User: A proline sits in a loop at the binding site of my target, a fibronectin type-III domain of Drosophila melanogaster Interference hedgehog. The design facing it is an 81-residue minibinder.

Target: VPELLEIEEYSETAVVLHWSLASDADEHLITGYYAYYRPSSSAGEYFKATIEGAHARSFKIAPLETATMYEFKLQSFSAASASEFSALKQGRTQRP

Starting binder: SLYRERLFLKILNKATPKTLEELKAKITSADDKRAMIRAFFKYQRQNPADHAPGSEAERVQDLAQKIASAFDDELEREAQQ

Computed backbone of the complex, before any changes:
């Protein structure tokens, strides 16, 4: 299960997620990661970004709405299954 | 323009990975890049994280997001010059 470490305010339209794994030994089983996100004010369903590569530890999510707070959660996946989700973490895009 | 945005959304809604790559190659102006990003926002709201893993729909949405992200990067760099 990945742990979200930081949601970096990258620009008016993007953030960068940063995460870690409890153990690098699990990387050989991992195909990639799914990042789920939505505006924090929304009660709607999440958007999903697919992150390729077991070694990935950061990912830029763009485009996003400007000056908007989002919530994020992350899971790893393999050919057969997906991990539990990380804890939710909030992050925002910069103001113009 | 709104015309270009609506055109791009129509293409996204019926896209395959191949037709998306063809569309990407035709989008060169800053105005078209902005229109594509606006179309992607509308497309994304219509197609939240509900695609079967490994499906063509998932591949199309992943590619569309990568294209929109690349255009966002290009517009940001152009604005800083």
């Amino acid at each position: 299960v990945p742990e979200l470490l930081e949601i970096e305010e990258y620009s008016e339209t993007a953030v960068v997620l940063h995460w870690s794994l409890a153990s690098d030994a699990d990387e050989h089983l991992i195909t990639g990661y799914y990042a789920y996100y939505r505006p924090s004010s929304s009660a709607g369903e999440y958007f999903k970004a697919t992150i390729e590569g077991a070694h990935a530890r950061s990912f830029k999510i763009a485009p996003l709405e400007t000056a908007t707070m989002y919530e994020f959660k992350l899971q790893s996946f393999s050919a057969a299954s997906a991990s539990e989700f990380s804890a939710l973490k909030q992050g925002r895009t910069q103001r113009p | 323009s709104l015309y270009r945005e609506r055109l791009f959304l129509k293409i996204l809604n019926k896209a395959t990975p191949k037709t998306l790559e063809e569309l990407k190659a035709k989008i060169t102006s800053a105005d078209d890049k902005r229109a594509m990003i606006r179309a992607f926002f509308k497309y994304q709201r219509q197609n939240p994280a509900d695609h079967a893993p490994g499906s063509e729909a998932e591949r199309v949405q992943d590619l569309a997001q990568k294209i929109a992200s690349a255009f966002d990067d290009e517009l940001e760099r152009e604005a800083q010059q």

How do they meet?

Model: Every structure and binding outcome here is computed, with nothing measured. That proline is target P63, surrounded by binder I37, F40 and F41 from helix 3 and A68 from helix 4. Binder Q44 and Q65 hydrogen-bond to target Y37, and a binder loop lies along target E45 to K48. Binder E58 and D73 form salt bridges with target K48 and K60, respectively.

User: With the start as the running best, how does I37V+S69Y fare?

Model: It is predicted to fare far worse. Binder I37 rests on target P63, and binder S69, in helix 4, on target A62. The variant has no reliable pose. Valine may cover the proline less well, or tyrosine may crowd its loop, but the trial cannot separate the two.

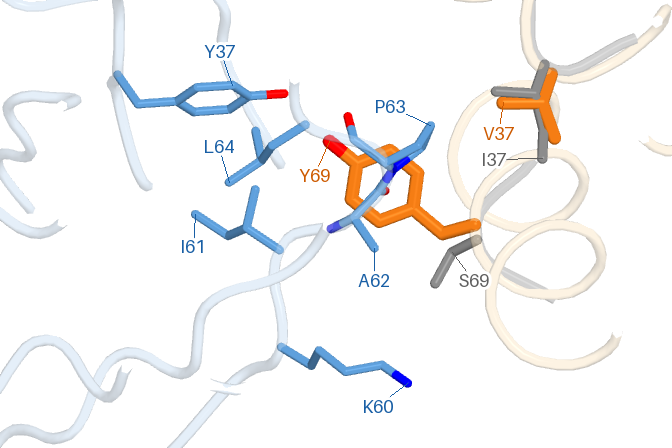
I37V+S69Y is laid onto the earlier pose near target A62 and P63, with old side chains gray, new ones orange and target residues blue. In every panel, a dashed line is a polar contact in that particular model; the description keeps to bonds found in a majority of the models.

User: Is A49E+A68I better, worse or the same as the running best?

Model: Far worse, by prediction. Binder A49 nestles against target Y36, F47 and K48, its backbone hydrogen-bonded to that of target Y46, while binder A68 meets target P63. The variant cannot be placed with confidence. Either alanine may occupy a spot that suits a small side chain.

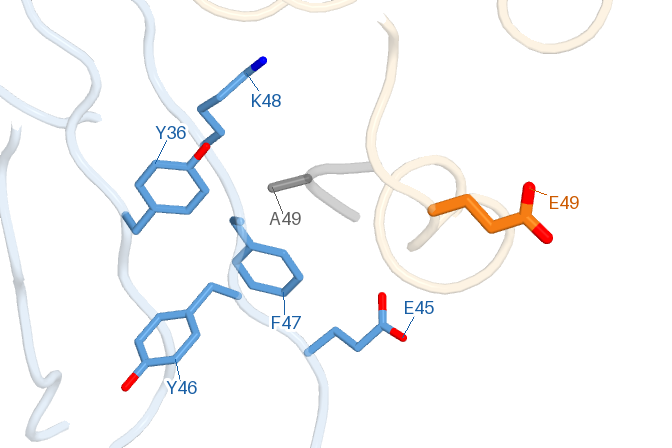
A49E is laid onto the earlier pose beside target Y36, Y46, F47 and K48.

User: Sort A49L+D62Y: stronger binder, weaker binder or no change?

Model: A weaker binder, as modelled. Leucine loses the binder loop's packing and backbone bond, only grazing target E45 and Y46. In helix 4, tyrosine trades the aspartate's hydrogen bond to target T50 for faint contact with T50 and E52. The extra bulk seems to find nowhere to settle.

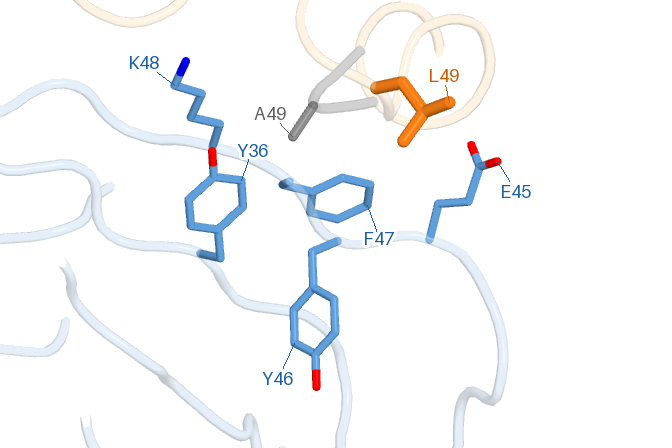
A49L is shown with target Y36 and E45 through K48.

User: How does F41Y+D73H compare with the running best?

Model: It fares far worse in the prediction, with no dependable pose. Binder F41 lies against target P63 and L64, where an added hydroxyl could be costly to bury. Histidine also removes the negative charge that pairs binder D73 with target K60. Either edit could be responsible.

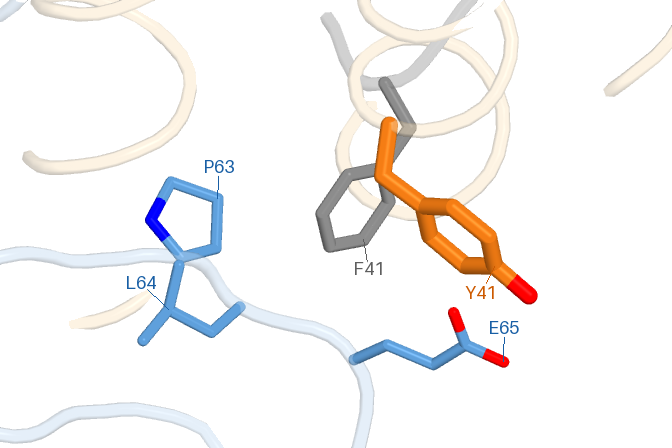
F41Y appears beside target P63, L64 and E65.

User: Is E58D+Q65H better, worse or the same?

Model: Better, by prediction, and it becomes the running best. Both edits are in helix 4. The shorter acid keeps the salt bridge to target K48, which binder D62 now joins. Histidine replaces glutamine's hydrogen bond to target Y37 with packing on target Y37 and A49, plus a hydrogen bond to the backbone of target A62, although binder S69 loses its packing there. A ring that both packs and bonds may explain the gain, but this trial isolates neither edit.

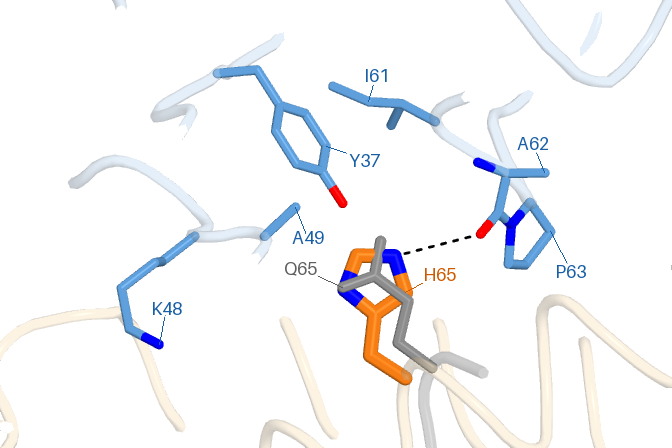
Q65H is shown among target Y37, K48, A49 and A62.

User: Which bin takes A49K+P53L: stronger, weaker or no change?

Model: About no change in predicted binding, so the running best stays. Lysine gives up the alanine's packing and backbone bond, merely brushing target E45. Further along the binder loop, leucine settles against target Y34 and K48, where proline hardly reaches Y34. A loss and a gain may be cancelling.

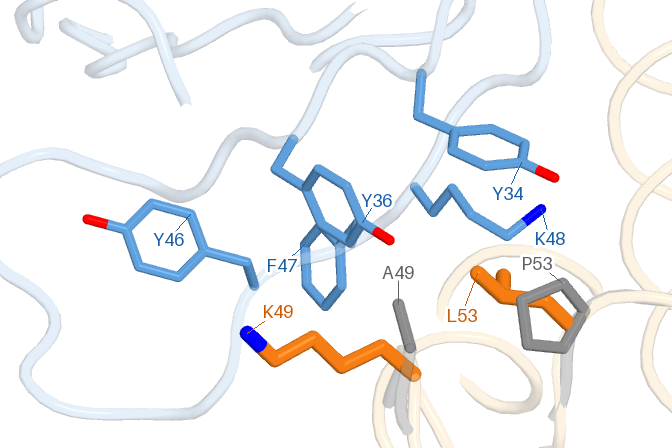
A49K+P53L appears with target Y34, Y36, Y46, F47 and K48.

User: How does I37K+Q44N fare?

Model: It is predicted to fare worse. In helix 3, lysine only skims target T13 and P63, whereas isoleucine presses on the proline. Asparagine stays against target F47 but loses the hydrogen bond to target Y37. A charged chain probably makes poor cover for proline, and the shorter amide may lack reach.

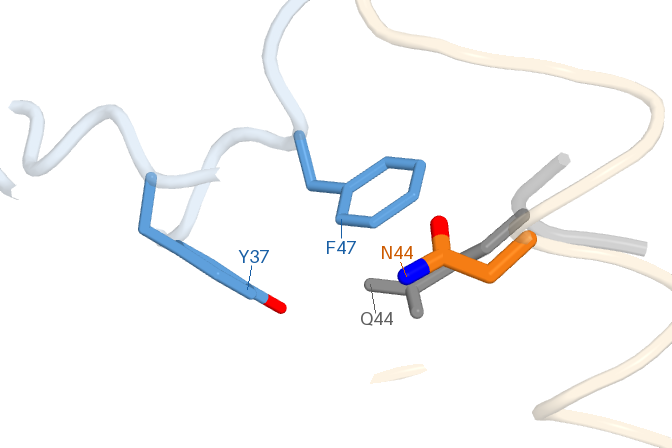
Q44N is shown beside target Y37 and F47.

User: Is Q44V+S69F better, worse or the same?

Model: Far worse, as computed, and no trustworthy pose emerges. Valine's side chain cannot make the hydrogen bond from binder Q44 to target Y37. Binder S69 only lightly contacts target A62 and P63, but that need not mean there is room for a phenyl ring.

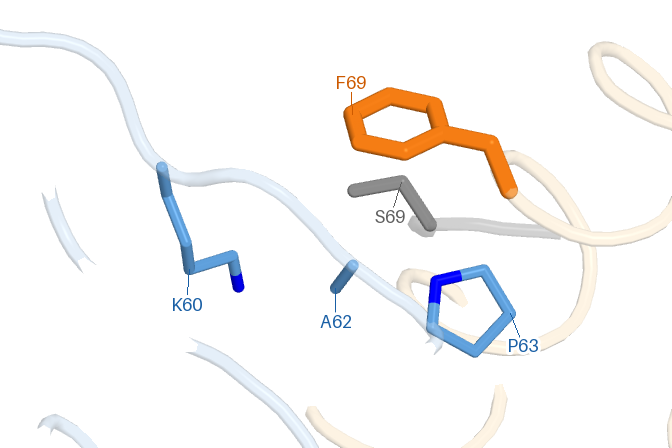
S69F appears near target K60, A62 and P63.

User: Sort F41L: stronger, weaker or no change?

Model: A stronger binder by prediction, and the edit is carried forward. Leucine covers target P63 and L64 just as phenylalanine does. Elsewhere, binder E76 gains packing and a hydrogen bond with target Y10, while binder D72 comes off target P63. The smaller hydrophobic side chain in helix 3 may let helix 4 seat more favorably.

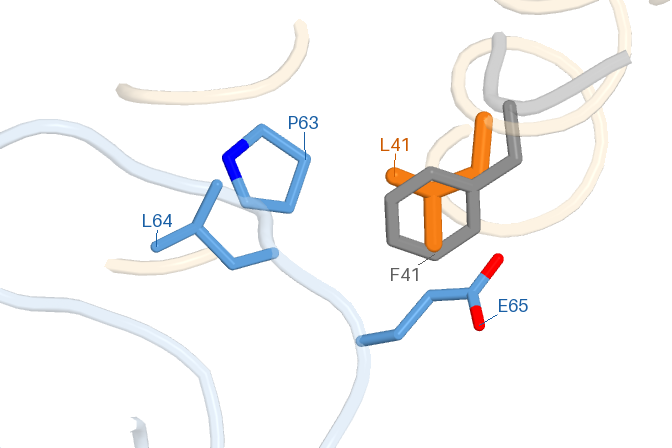
F41L is shown with target P63, L64 and E65.

User: How does K66R+S69A fare against that running best?

Model: It fares better in the prediction, and both helix 4 edits are kept. Arginine retains lysine's salt bridge to target E52 and adds a hydrogen bond to the backbone of target T50. Alanine, like serine, just grazes target A62 and P63. Binder H65 gains a bond to the backbone of target K48, while binder D62 loses its bridge to that lysine. Arginine's extra hydrogen-bond donors plausibly help, though the credit belongs to the pair.

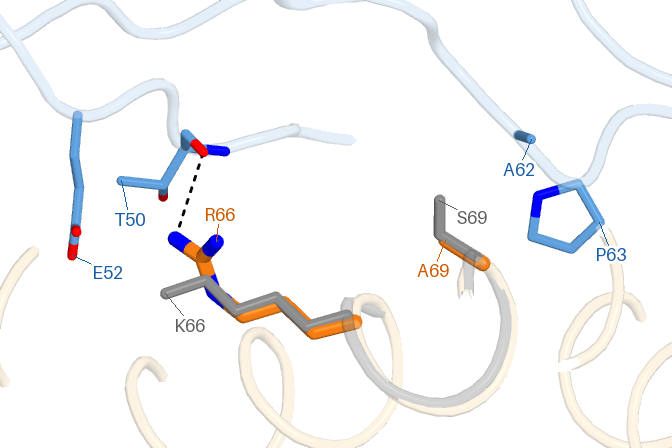
K66R+S69A appears alongside target T50, E52, A62 and P63.

User: Is Q44Y+D73Q better, worse or the same?

Model: Far worse, as modelled. Tyrosine stays on target F47 and bonds to the backbone of target K48, but drops the bond to target Y37. Neutral glutamine loses the salt bridge to target K60. Binder A49 and P53 also lose packing on target Y36 and Y34, respectively, suggesting that the loop is disturbed.

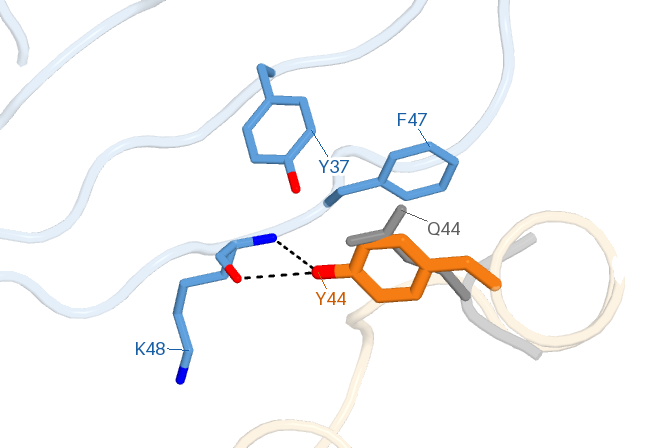
Q44Y is shown with target Y37, F47 and K48.

User: Where does D58E+D72F belong: stronger, weaker or no change?

Model: A far weaker binder is predicted, without a credible pose. Binder D58 pairs with target K48, and glutamate preserves that charge. Binder D72, in helix 4, hydrogen-bonds to target T13 and leans on target A62. Phenylalanine cannot make that bond, so it is the likelier cause, though unproven.

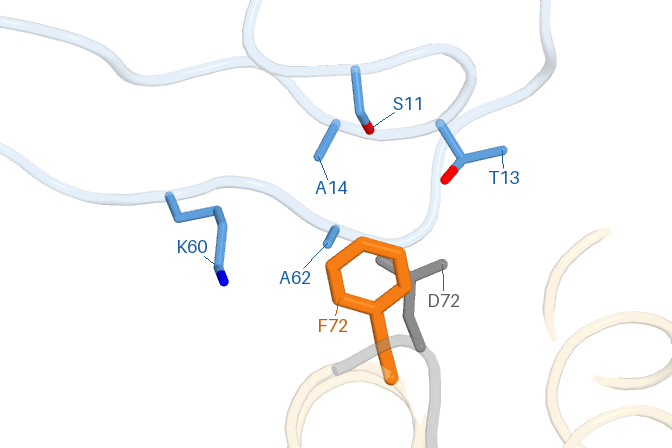
D72F appears near target T13, A14, K60 and A62.

User: How does L41V fare?

Model: It is predicted to fare far worse. Valine loses leucine's packing on target P63 and L64 and meets target E65 instead. Hydrophobicity alone seems insufficient here: valine is shorter and branches next to the backbone, so it probably cannot fill the same space.

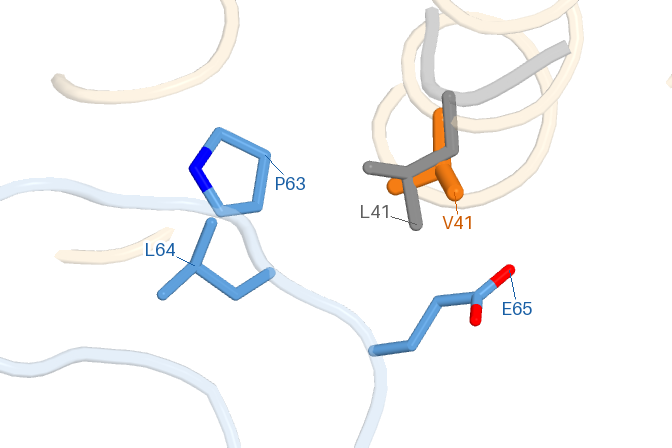
L41V is shown beside target P63, L64 and E65.

User: Is H65Q better, worse or the same as the running best?

Model: Worse, by prediction. Glutamine recovers its hydrogen bond to target Y37 but loses histidine's packing on target Y37 and A49 and its bonds to the backbone of target K48 and A62. The binder loop also loses packing on target Y34 and Y36. This lone reversal shows that histidine itself contributes, probably by linking a target strand to the proline's loop.

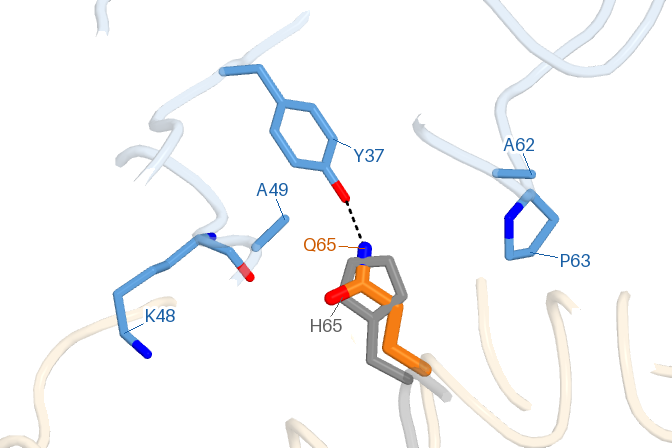
H65Q appears among target Y37, K48, A49 and A62.

User: Sort I37M+D58E: stronger, weaker or no change?

Model: Far weaker, as computed. Yet methionine still rests on target P63, and glutamate still pairs with target K48. Other contacts shuffle: binder R66 loses its bond to target T50 and binder P53 leaves target Y34, while binder A69 gains a backbone hydrogen bond with target K60. The contacts do not explain so large a drop.

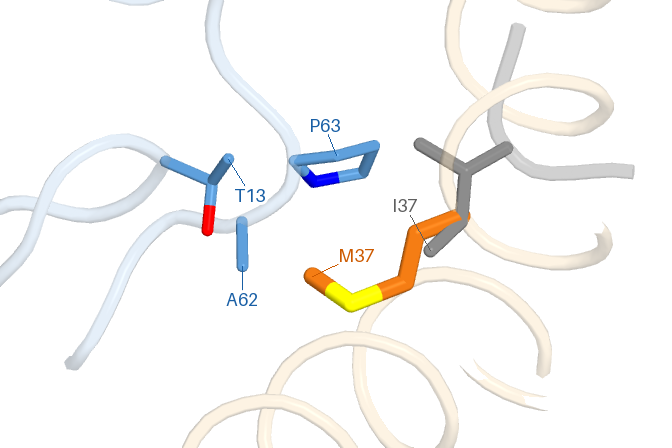
I37M is shown with target T13, A62 and P63.

User: How does K10R+K42V fare?

Model: About equally in the prediction, so it is not kept. Binder positions 10, in helix 1, and 42, in helix 3, have no consistent contact with the target before or after, which probably explains the tolerance. Binder A49 loses its packing on target Y36 at no evident cost.

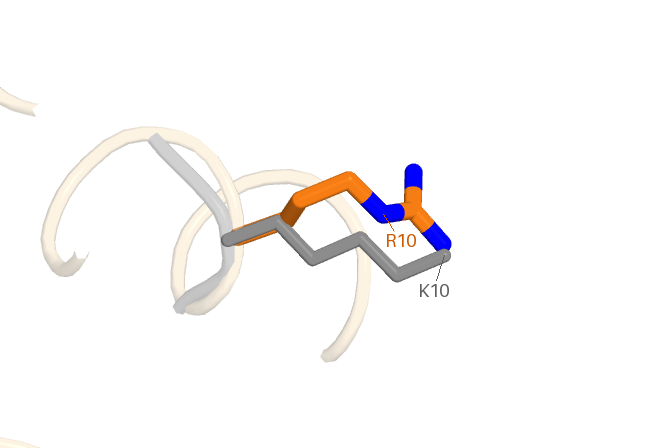
K10R is shown with no target residue near enough to draw.

User: Is D72K better, worse or the same?

Model: Far worse, as modelled, and the variant has no reliable placement. A short acid that bonds to target T13 and sits against target A62 becomes a long, positive chain. It may fit that space poorly or be repelled by nearby target K60.

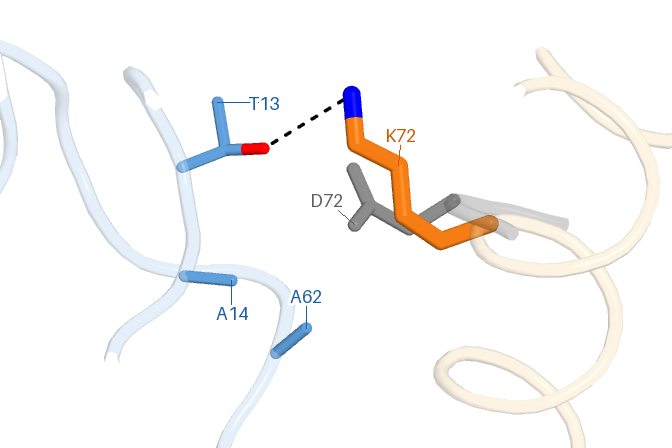
D72K appears beside target T13, A14 and A62.

User: Which bin takes H51P+D72H: stronger, weaker or no change?

Model: Weaker, by prediction. Binder H72 keeps the hydrogen bond to target T13 and packs against target T13, A62 and P63. Binder position 51 has no lasting target contact either way, but its loop changes partners. Binder D50 engages target Y36 and K48, while binder A49 loses target Y36, F47 and the backbone bond to Y46. Proline may reshape the loop, though the lost charge at binder position 72 could also matter.

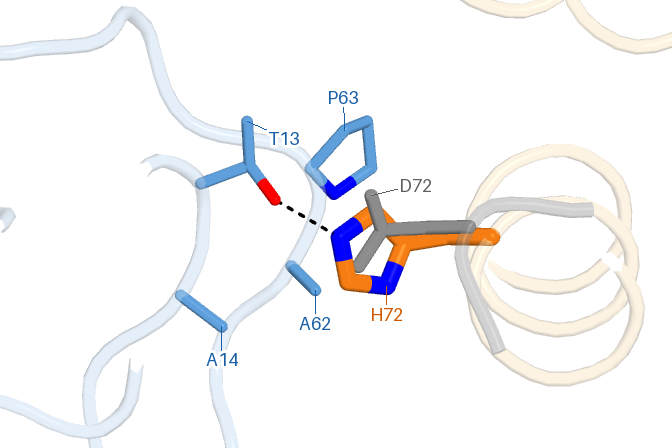
D72H is shown with target T13, A14, A62 and P63.

User: Which design is best overall?

Model: The one carrying F41L+E58D+Q65H+K66R+S69A. It is predicted to bind far better than the start, and its modelled interface is confident.

Final binder: SLYRERLFLKILNKATPKTLEELKAKITSADDKRAMIRAFLKYQRQNPADHAPGSEADRVQDLAHRIAAAFDDELEREAQQ

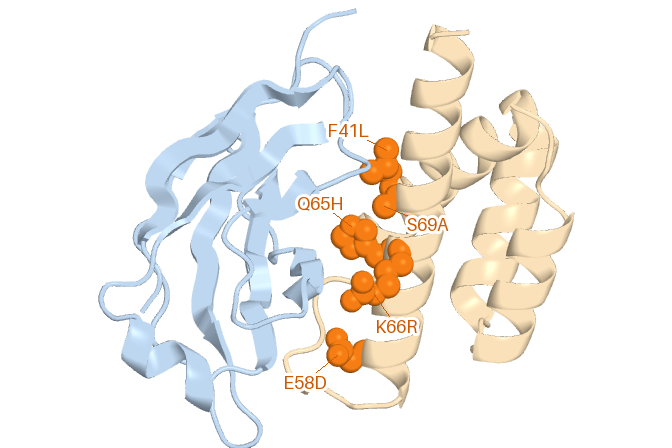
The whole final complex shows the target in pale blue and the binder in pale orange, with side chains that differ from the start as orange spheres.

User: What does this target want from a binder?

Model: The predictions favor closely fitted nonpolar cover for target P63 from binder I37, F40, L41 and A68. At position 41, leucine beats phenylalanine, and valine falls far behind. They favor histidine over glutamine at binder position 65, where it packs on target Y37 and bonds to the target backbone.

Around that core, the favored design uses binder Q44 to bond to target Y37, binder D72 to bond to target T13, and a small binder A49 where the two backbones pair. Its charges complement the target's: binder D58 meets target K48, binder D73 and E76 meet target K60, binder R66 meets target E52, and binder R45 meets target E65.

The predictions argue directly against valine at binder position 41 and lysine at 72. Less certainly, because those edits come in pairs, they discourage aromatic rings at binder position 69, a return to glutamate at 58, and replacing I37, Q44 or D73.